Changes to a nanobody designed against HigA

The target is a bacterial addiction module antidote protein of the HigA family.

Target sequence: MKHLKNIHPGEVLQEEFLGPMGISVYRLSKETGLSQTRLGQIIKAERNISAETAIKIGRFLNTGPEFWMNLQSLYDIEEAERQHGREVKAIHPYTSVSIAAH

Starting nanobody sequence: QVQLVESGGALVQPGGSLRLSCAASGFIFRIYDMRWYRQAPGKEREWVAGIDLIDGTTSYEDSVKGRFTISRDDARNTVYLQMNSLKPEDTAVYYCAKNKNPAIGSTELYWGQGTQVTVSS

All structures and binding outcomes described here are computational predictions, and none has been measured.

Round 1 applies R30N+N101I+A103E to the starting nanobody, our first baseline, and the calculation strongly disfavors it. In the baseline, CDR1 residue R30 forms a salt bridge with target E78, hydrogen-bonds to the backbone of target K5 and rests against target I7. In CDR3, A103 sits against target T63 and F67, while N101 only grazes target F17. The variant cannot be placed reliably. Losing a charge pair and putting a carboxylate beside an aromatic ring could both be costly, but their effects cannot be separated.

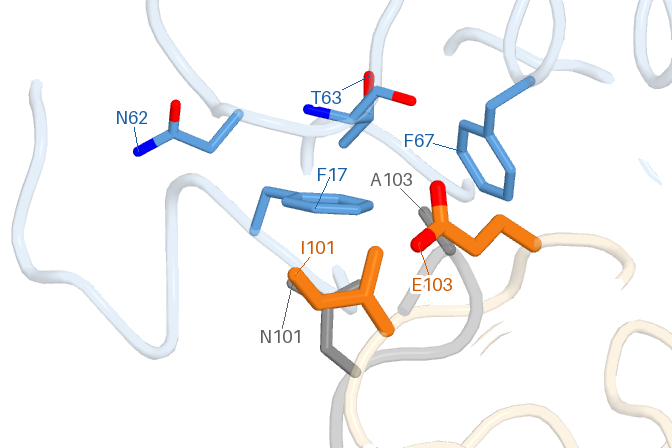
A103E and N101I are shown with target F17, N62, T63 and F67, with old side chains in gray, new ones in orange and target residues in blue. Each close-up shows one of several predicted models, with close polar atoms joined by dashes; the text follows the consensus of the predictions, so the two can differ.

Round 2 tries A103Q+I104P, which is predicted to weaken binding. Glutamine replaces the small methyl group lying against target T63 and F67, and proline replaces an isoleucine that brushes target N62. Proline also removes a backbone NH and restricts the loop's shape, but without a dependable model of this complex the cause remains open.

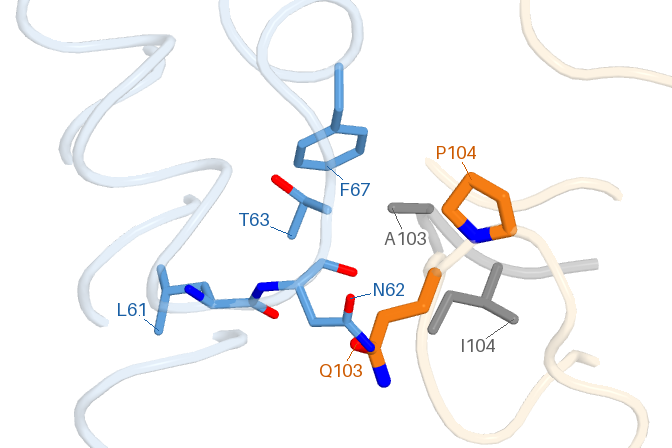
A103Q and I104P are laid onto the earlier design's pose, beside target L61, N62, T63 and F67.

In round 3, the single change Y32I is disfavored. The CDR1 tyrosine hydrogen-bonds to target E16, and an isoleucine side chain has no donor to offer a carboxylate. Loss of that bond is a likely explanation, although the variant's placement is uncertain.

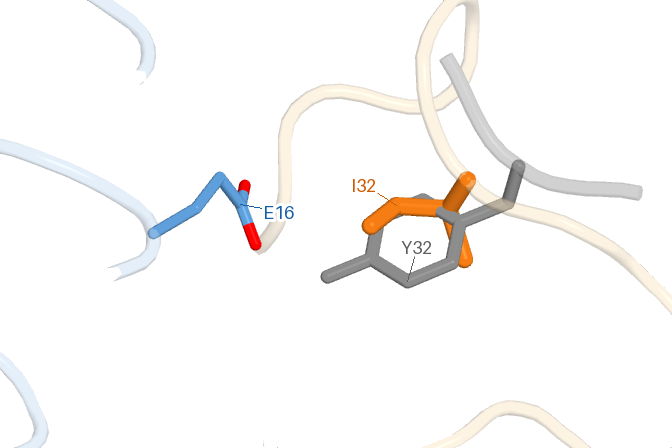
Y32I is shown beside target E16.

Round 4 brings F27M+R30T+I104V, predicted to weaken binding greatly. Binder F27 and I104 have only glancing contacts, with target E16 and N62 respectively, whereas R30 engages target K5, I7 and E78. No trustworthy pose emerges. Suspicion falls on the short, neutral threonine, which cannot reproduce arginine's salt bridge, though the other changes may contribute.

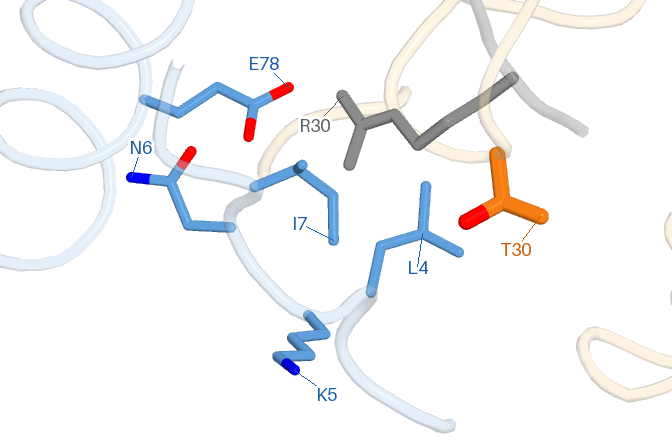
R30T is shown with target L4, K5, N6, I7 and E78.

Round 5 tests I54L+N99P, and the calculation favors it. In CDR2, I54 has no consistent partner, but L54 lies against target N70, perhaps because leucine branches farther from the backbone. CDR3 position 99 makes no lasting contact as either residue, so any effect of the proline is probably on loop shape. Framework A75 loses its contact with target K2. Neither change can be credited alone, and both enter the baseline.

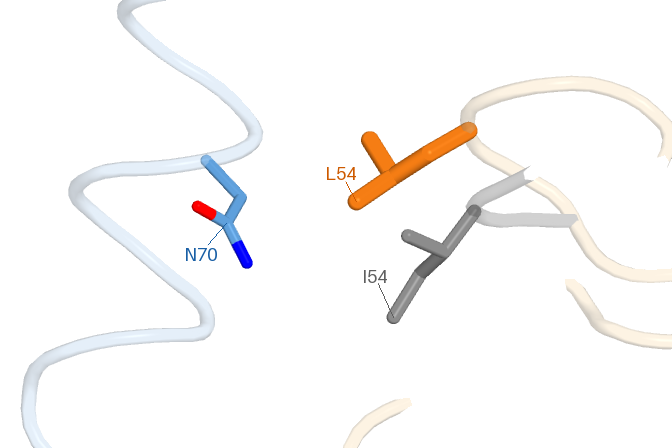
I54L is shown beside target N70.

In round 6, L53G is predicted to strengthen binding. Neither leucine nor glycine at this CDR2 position holds a contact with the target, but the neighboring L54 moves from target N70 to target L74. Glycine may give the loop the freedom to trade a polar partner for a hydrophobic one, which suits leucine better. A residue can thus matter without a contact of its own. G53 is carried forward.

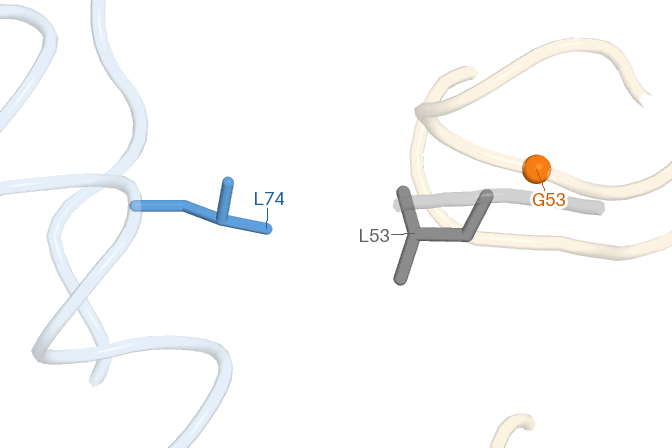
L53G is shown with target L74.

Round 7 makes the change R30S, which the calculation disfavors. The baseline arginine lies along target I7 and pairs with target E78. Serine scarcely reaches I7 and forms no salt bridge, and binder A103 also loses its contact with target F67. This single change suggests that the site rewards a long, positively charged side chain, in keeping with the asparagine and threonine variants. R30 stays.

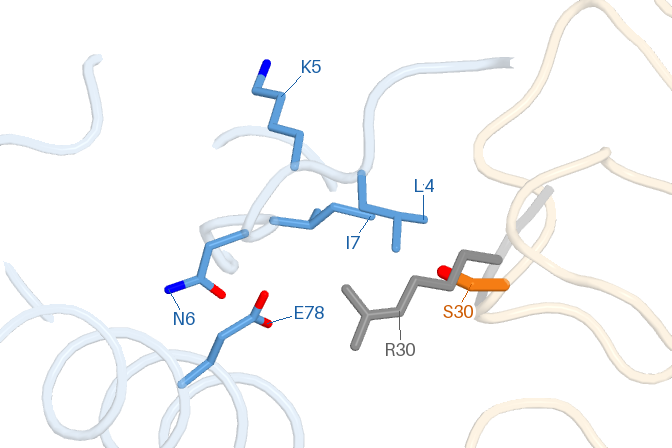
R30S is shown with target L4, K5, N6, I7 and E78.

Round 8 combines P102L+A103V+S106D and leaves predicted binding essentially unchanged. L102 covers target F17 and F67, as proline does. V103 gives up target T63 and F67 for N62, while position 106 has no regular partner before or after. Binder I104 now settles against target N62 and T63 and forms a backbone-to-backbone hydrogen bond with N62. The gains and losses may cancel, and the baseline is kept.

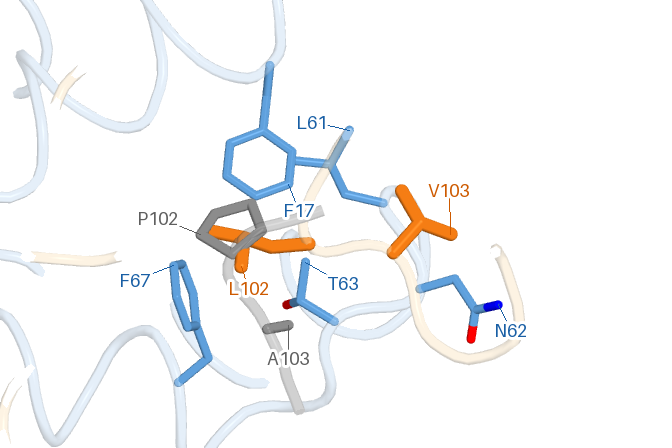
P102L and A103V are shown with target F17, L61, N62, T63 and F67.

In round 9, A103Q+T107N is disfavored. Q103 leans on target N62 in place of T63 and F67, and binder L54 loses target L74. Position 107, also in CDR3, makes no persistent contact in either form. The loss of hydrophobic packing in both CDR2 and CDR3 plausibly accounts for the result.

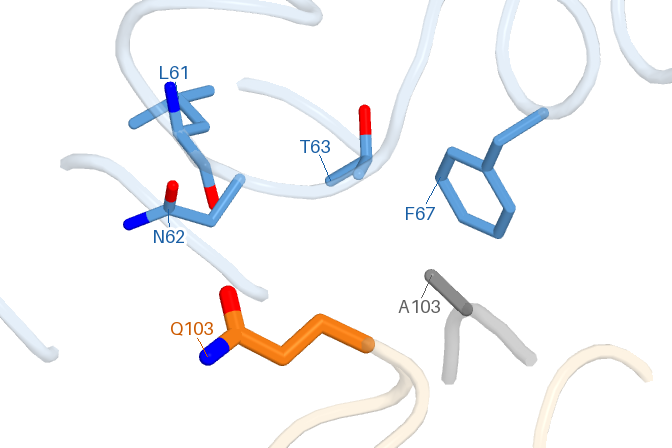
A103Q is shown with target L61, N62, T63 and F67.

Round 10 takes A103Q alone, and it is predicted to weaken binding. The glutamine keeps contact with target T63 but not with F67. In this baseline, with proline at binder position 102, the small alanine seems to fit beside the aromatic ring better than a longer, polar side chain does.

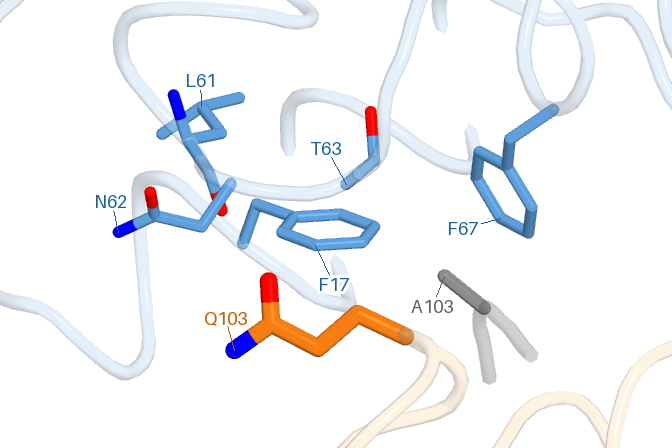
A103Q is shown with target F17, L61, N62, T63 and F67.

Round 11 introduces I31R+Y32F, which is heavily disfavored. In the baseline, I31 rests on target V12, and Y32 both lies against target E16 and hydrogen-bonds to it. The variant has no well-defined position on the target. Arginine brings charge to a hydrophobic contact, and phenylalanine keeps the ring but lacks the hydroxyl donor, so either or both could be responsible.

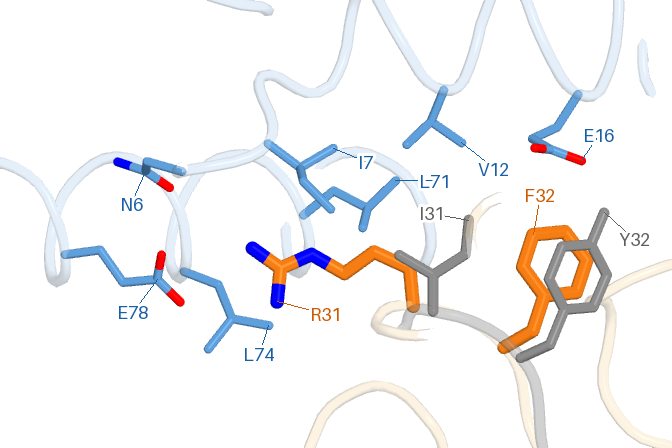
I31R and Y32F are shown with target N6, I7, V12, E16, L71, L74 and E78.

For round 12, F27E+I31K+N101L, the prediction is much weaker binding. Again a positive side chain replaces the isoleucine on target V12, and again the modelled complex is unreliable. Binder position 27 skims target E16, so a glutamate there might be repelled, while N101 has only a faint contact with target F17 to lose. Charge at position 31 is a suspect shared with round 11, though neither round isolates it.

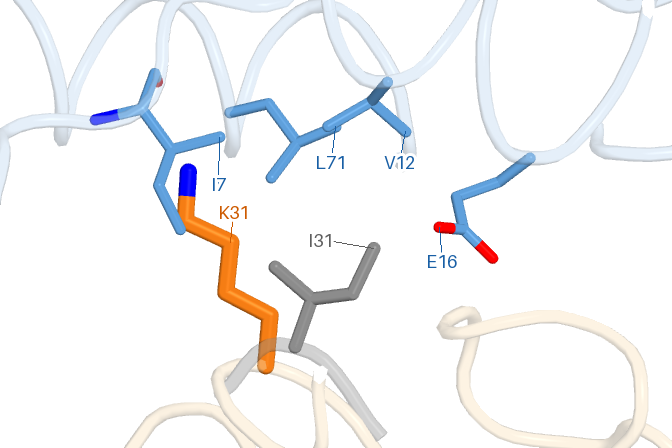
I31K is laid onto the earlier design's pose, beside target I7, V12, E16 and L71.

Round 13 tries I28L+P102I, and the calculation disfavors it by a wide margin. CDR1 residue I28 fits against E11, V12 and E16 on a target helix, and its backbone hydrogen-bonds to E16. Leucine loses both the E11 contact and that bond. I102 still covers target F17 and F67, but binder A103 comes away from target T63 and F67. Binder I31 and L54 gain contacts with target E16 and L71 respectively, and I104 gains the backbone bond to target N62, yet these do not compensate. Both new residues are hydrophobic, so shape is the likely problem, at either position or both.

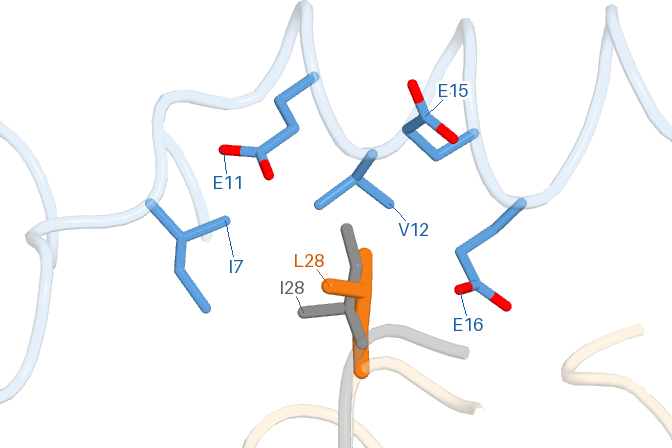
I28L is shown with target I7, E11, V12, E15 and E16.

In round 14, I31V+Y32I+A103V is predicted to weaken binding. V31 keeps target V12 and adds target L71, which binder L54 now reaches too. I32 remains against target E16 but without the hydrogen bond, and V103 trades packing on target T63 and F67 for marginal contact with L61 and N62. The losses at positions 32 and 103 seem the likelier causes, and the first agrees with round 3.

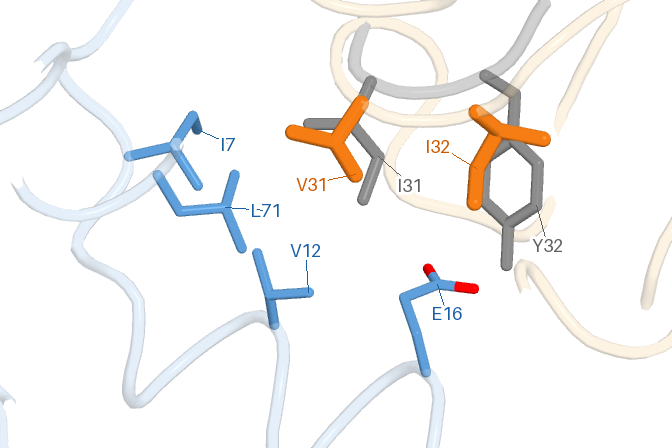
I31V and Y32I are shown with target I7, V12, E16 and L71.

Round 15 tests N101T+P102L+A103L, which is disfavored. T101 loses the light touch on target F17, while L102 maintains the packing on target F17 and F67. L103 merely skirts target F17, L61, N62 and T63, without alanine's close fit. Binder I104 gains contact with target T63 and the backbone bond to N62, so that bond apparently does not ensure an improvement.

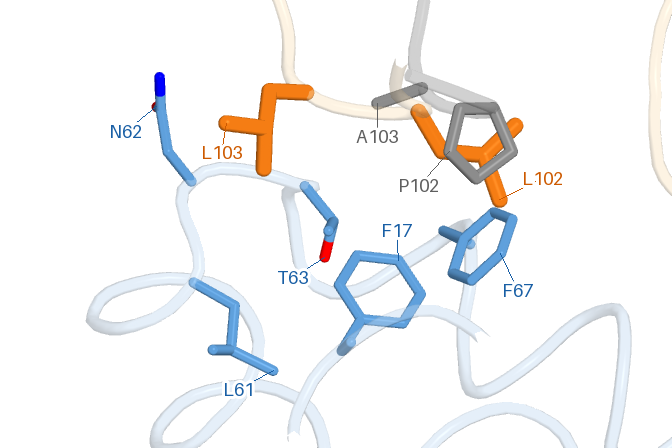
A103L and P102L are shown with target F17, L61, N62, T63 and F67, with the old binder laid onto the new pose.

Round 16 combines I31V+P102L+A103Q and is predicted to strengthen binding. V31 touches target V12 and L71 only lightly, and L102 retains target F17 and F67. Q103 gives up alanine's packing but hydrogen-bonds to the backbone of target L61, while binder I104 forms its backbone bond with target N62. Binder R30 and L54 also gain packing on target L74 and L71 respectively. Glutamine at 103 is disfavored alone, so its context matters. The I104 bond appears in every variant that replaces P102, which suggests that removing proline lets CDR3 lie along the target loop, where glutamine can add a bond that aliphatic side chains cannot. The contribution of V31 is not isolated. All three changes enter the baseline.

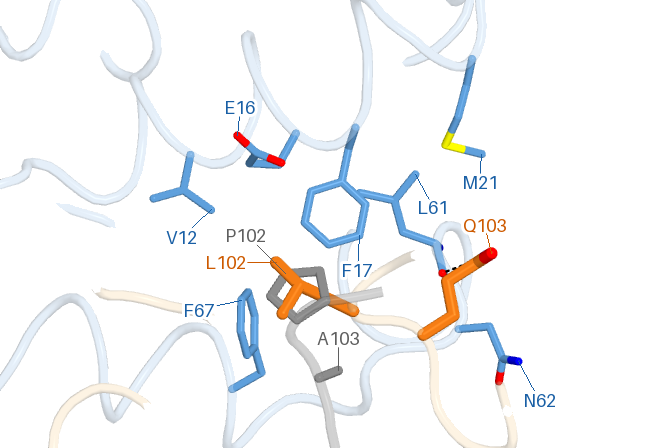
P102L and A103Q are shown with target V12, E16, F17, M21, L61, N62 and F67.

The best design overall is that of round 16, which carries I31V+L53G+I54L+N99P+P102L+A103Q. The calculation strongly favors it over the starting nanobody, and its interface is predicted with moderate confidence.

Final nanobody sequence: QVQLVESGGALVQPGGSLRLSCAASGFIFRVYDMRWYRQAPGKEREWVAGIDGLDGTTSYEDSVKGRFTISRDDARNTVYLQMNSLKPEDTAVYYCAKPKNLQIGSTELYWGQGTQVTVSS

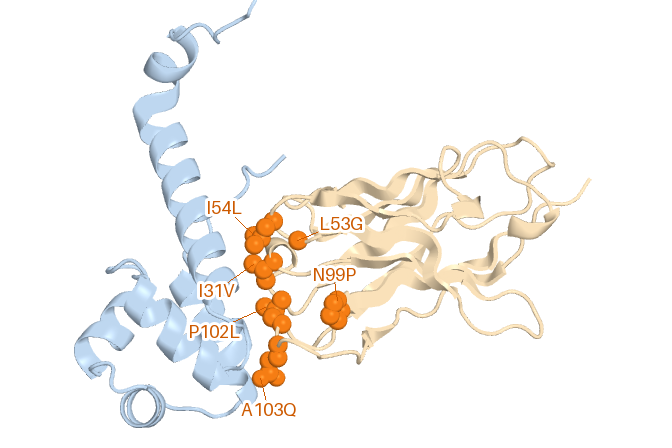
The whole final complex is shown with the target in pale blue, the binder in pale orange and the side chains that differ from the start as orange spheres.

Against this target, the predictions favor a CDR1 with isoleucine at 28, fitted to target I7 and the helix bearing E11 to E16; a long, positive arginine at 30, paired with target E78; and tyrosine at 32, hydrogen-bonded to target E16. Binder position 31 is a modest hydrophobic residue, isoleucine or valine, in every favored design. In CDR2, they favor glycine at 53 beside a leucine at 54 that can reach target L71 or L74. Framework D74 adds a contact with target L4 in the final model.

In CDR3, the predictions favor a nonpolar residue at 102 over target F17 and F67, chosen together with its neighbor. Alanine at 103 suits P102, whereas the best design joins L102 to Q103, alongside V31, so that Q103 and I104 hydrogen-bond to the backbone of target L61 and N62. The calculations argue against short, neutral residues at binder position 30, losing the hydrogen bond at 32, and introducing Q103 while P102 remains. On the less direct evidence of combined changes, they also discourage a positive charge at 31 and the pairing of L28 with I102.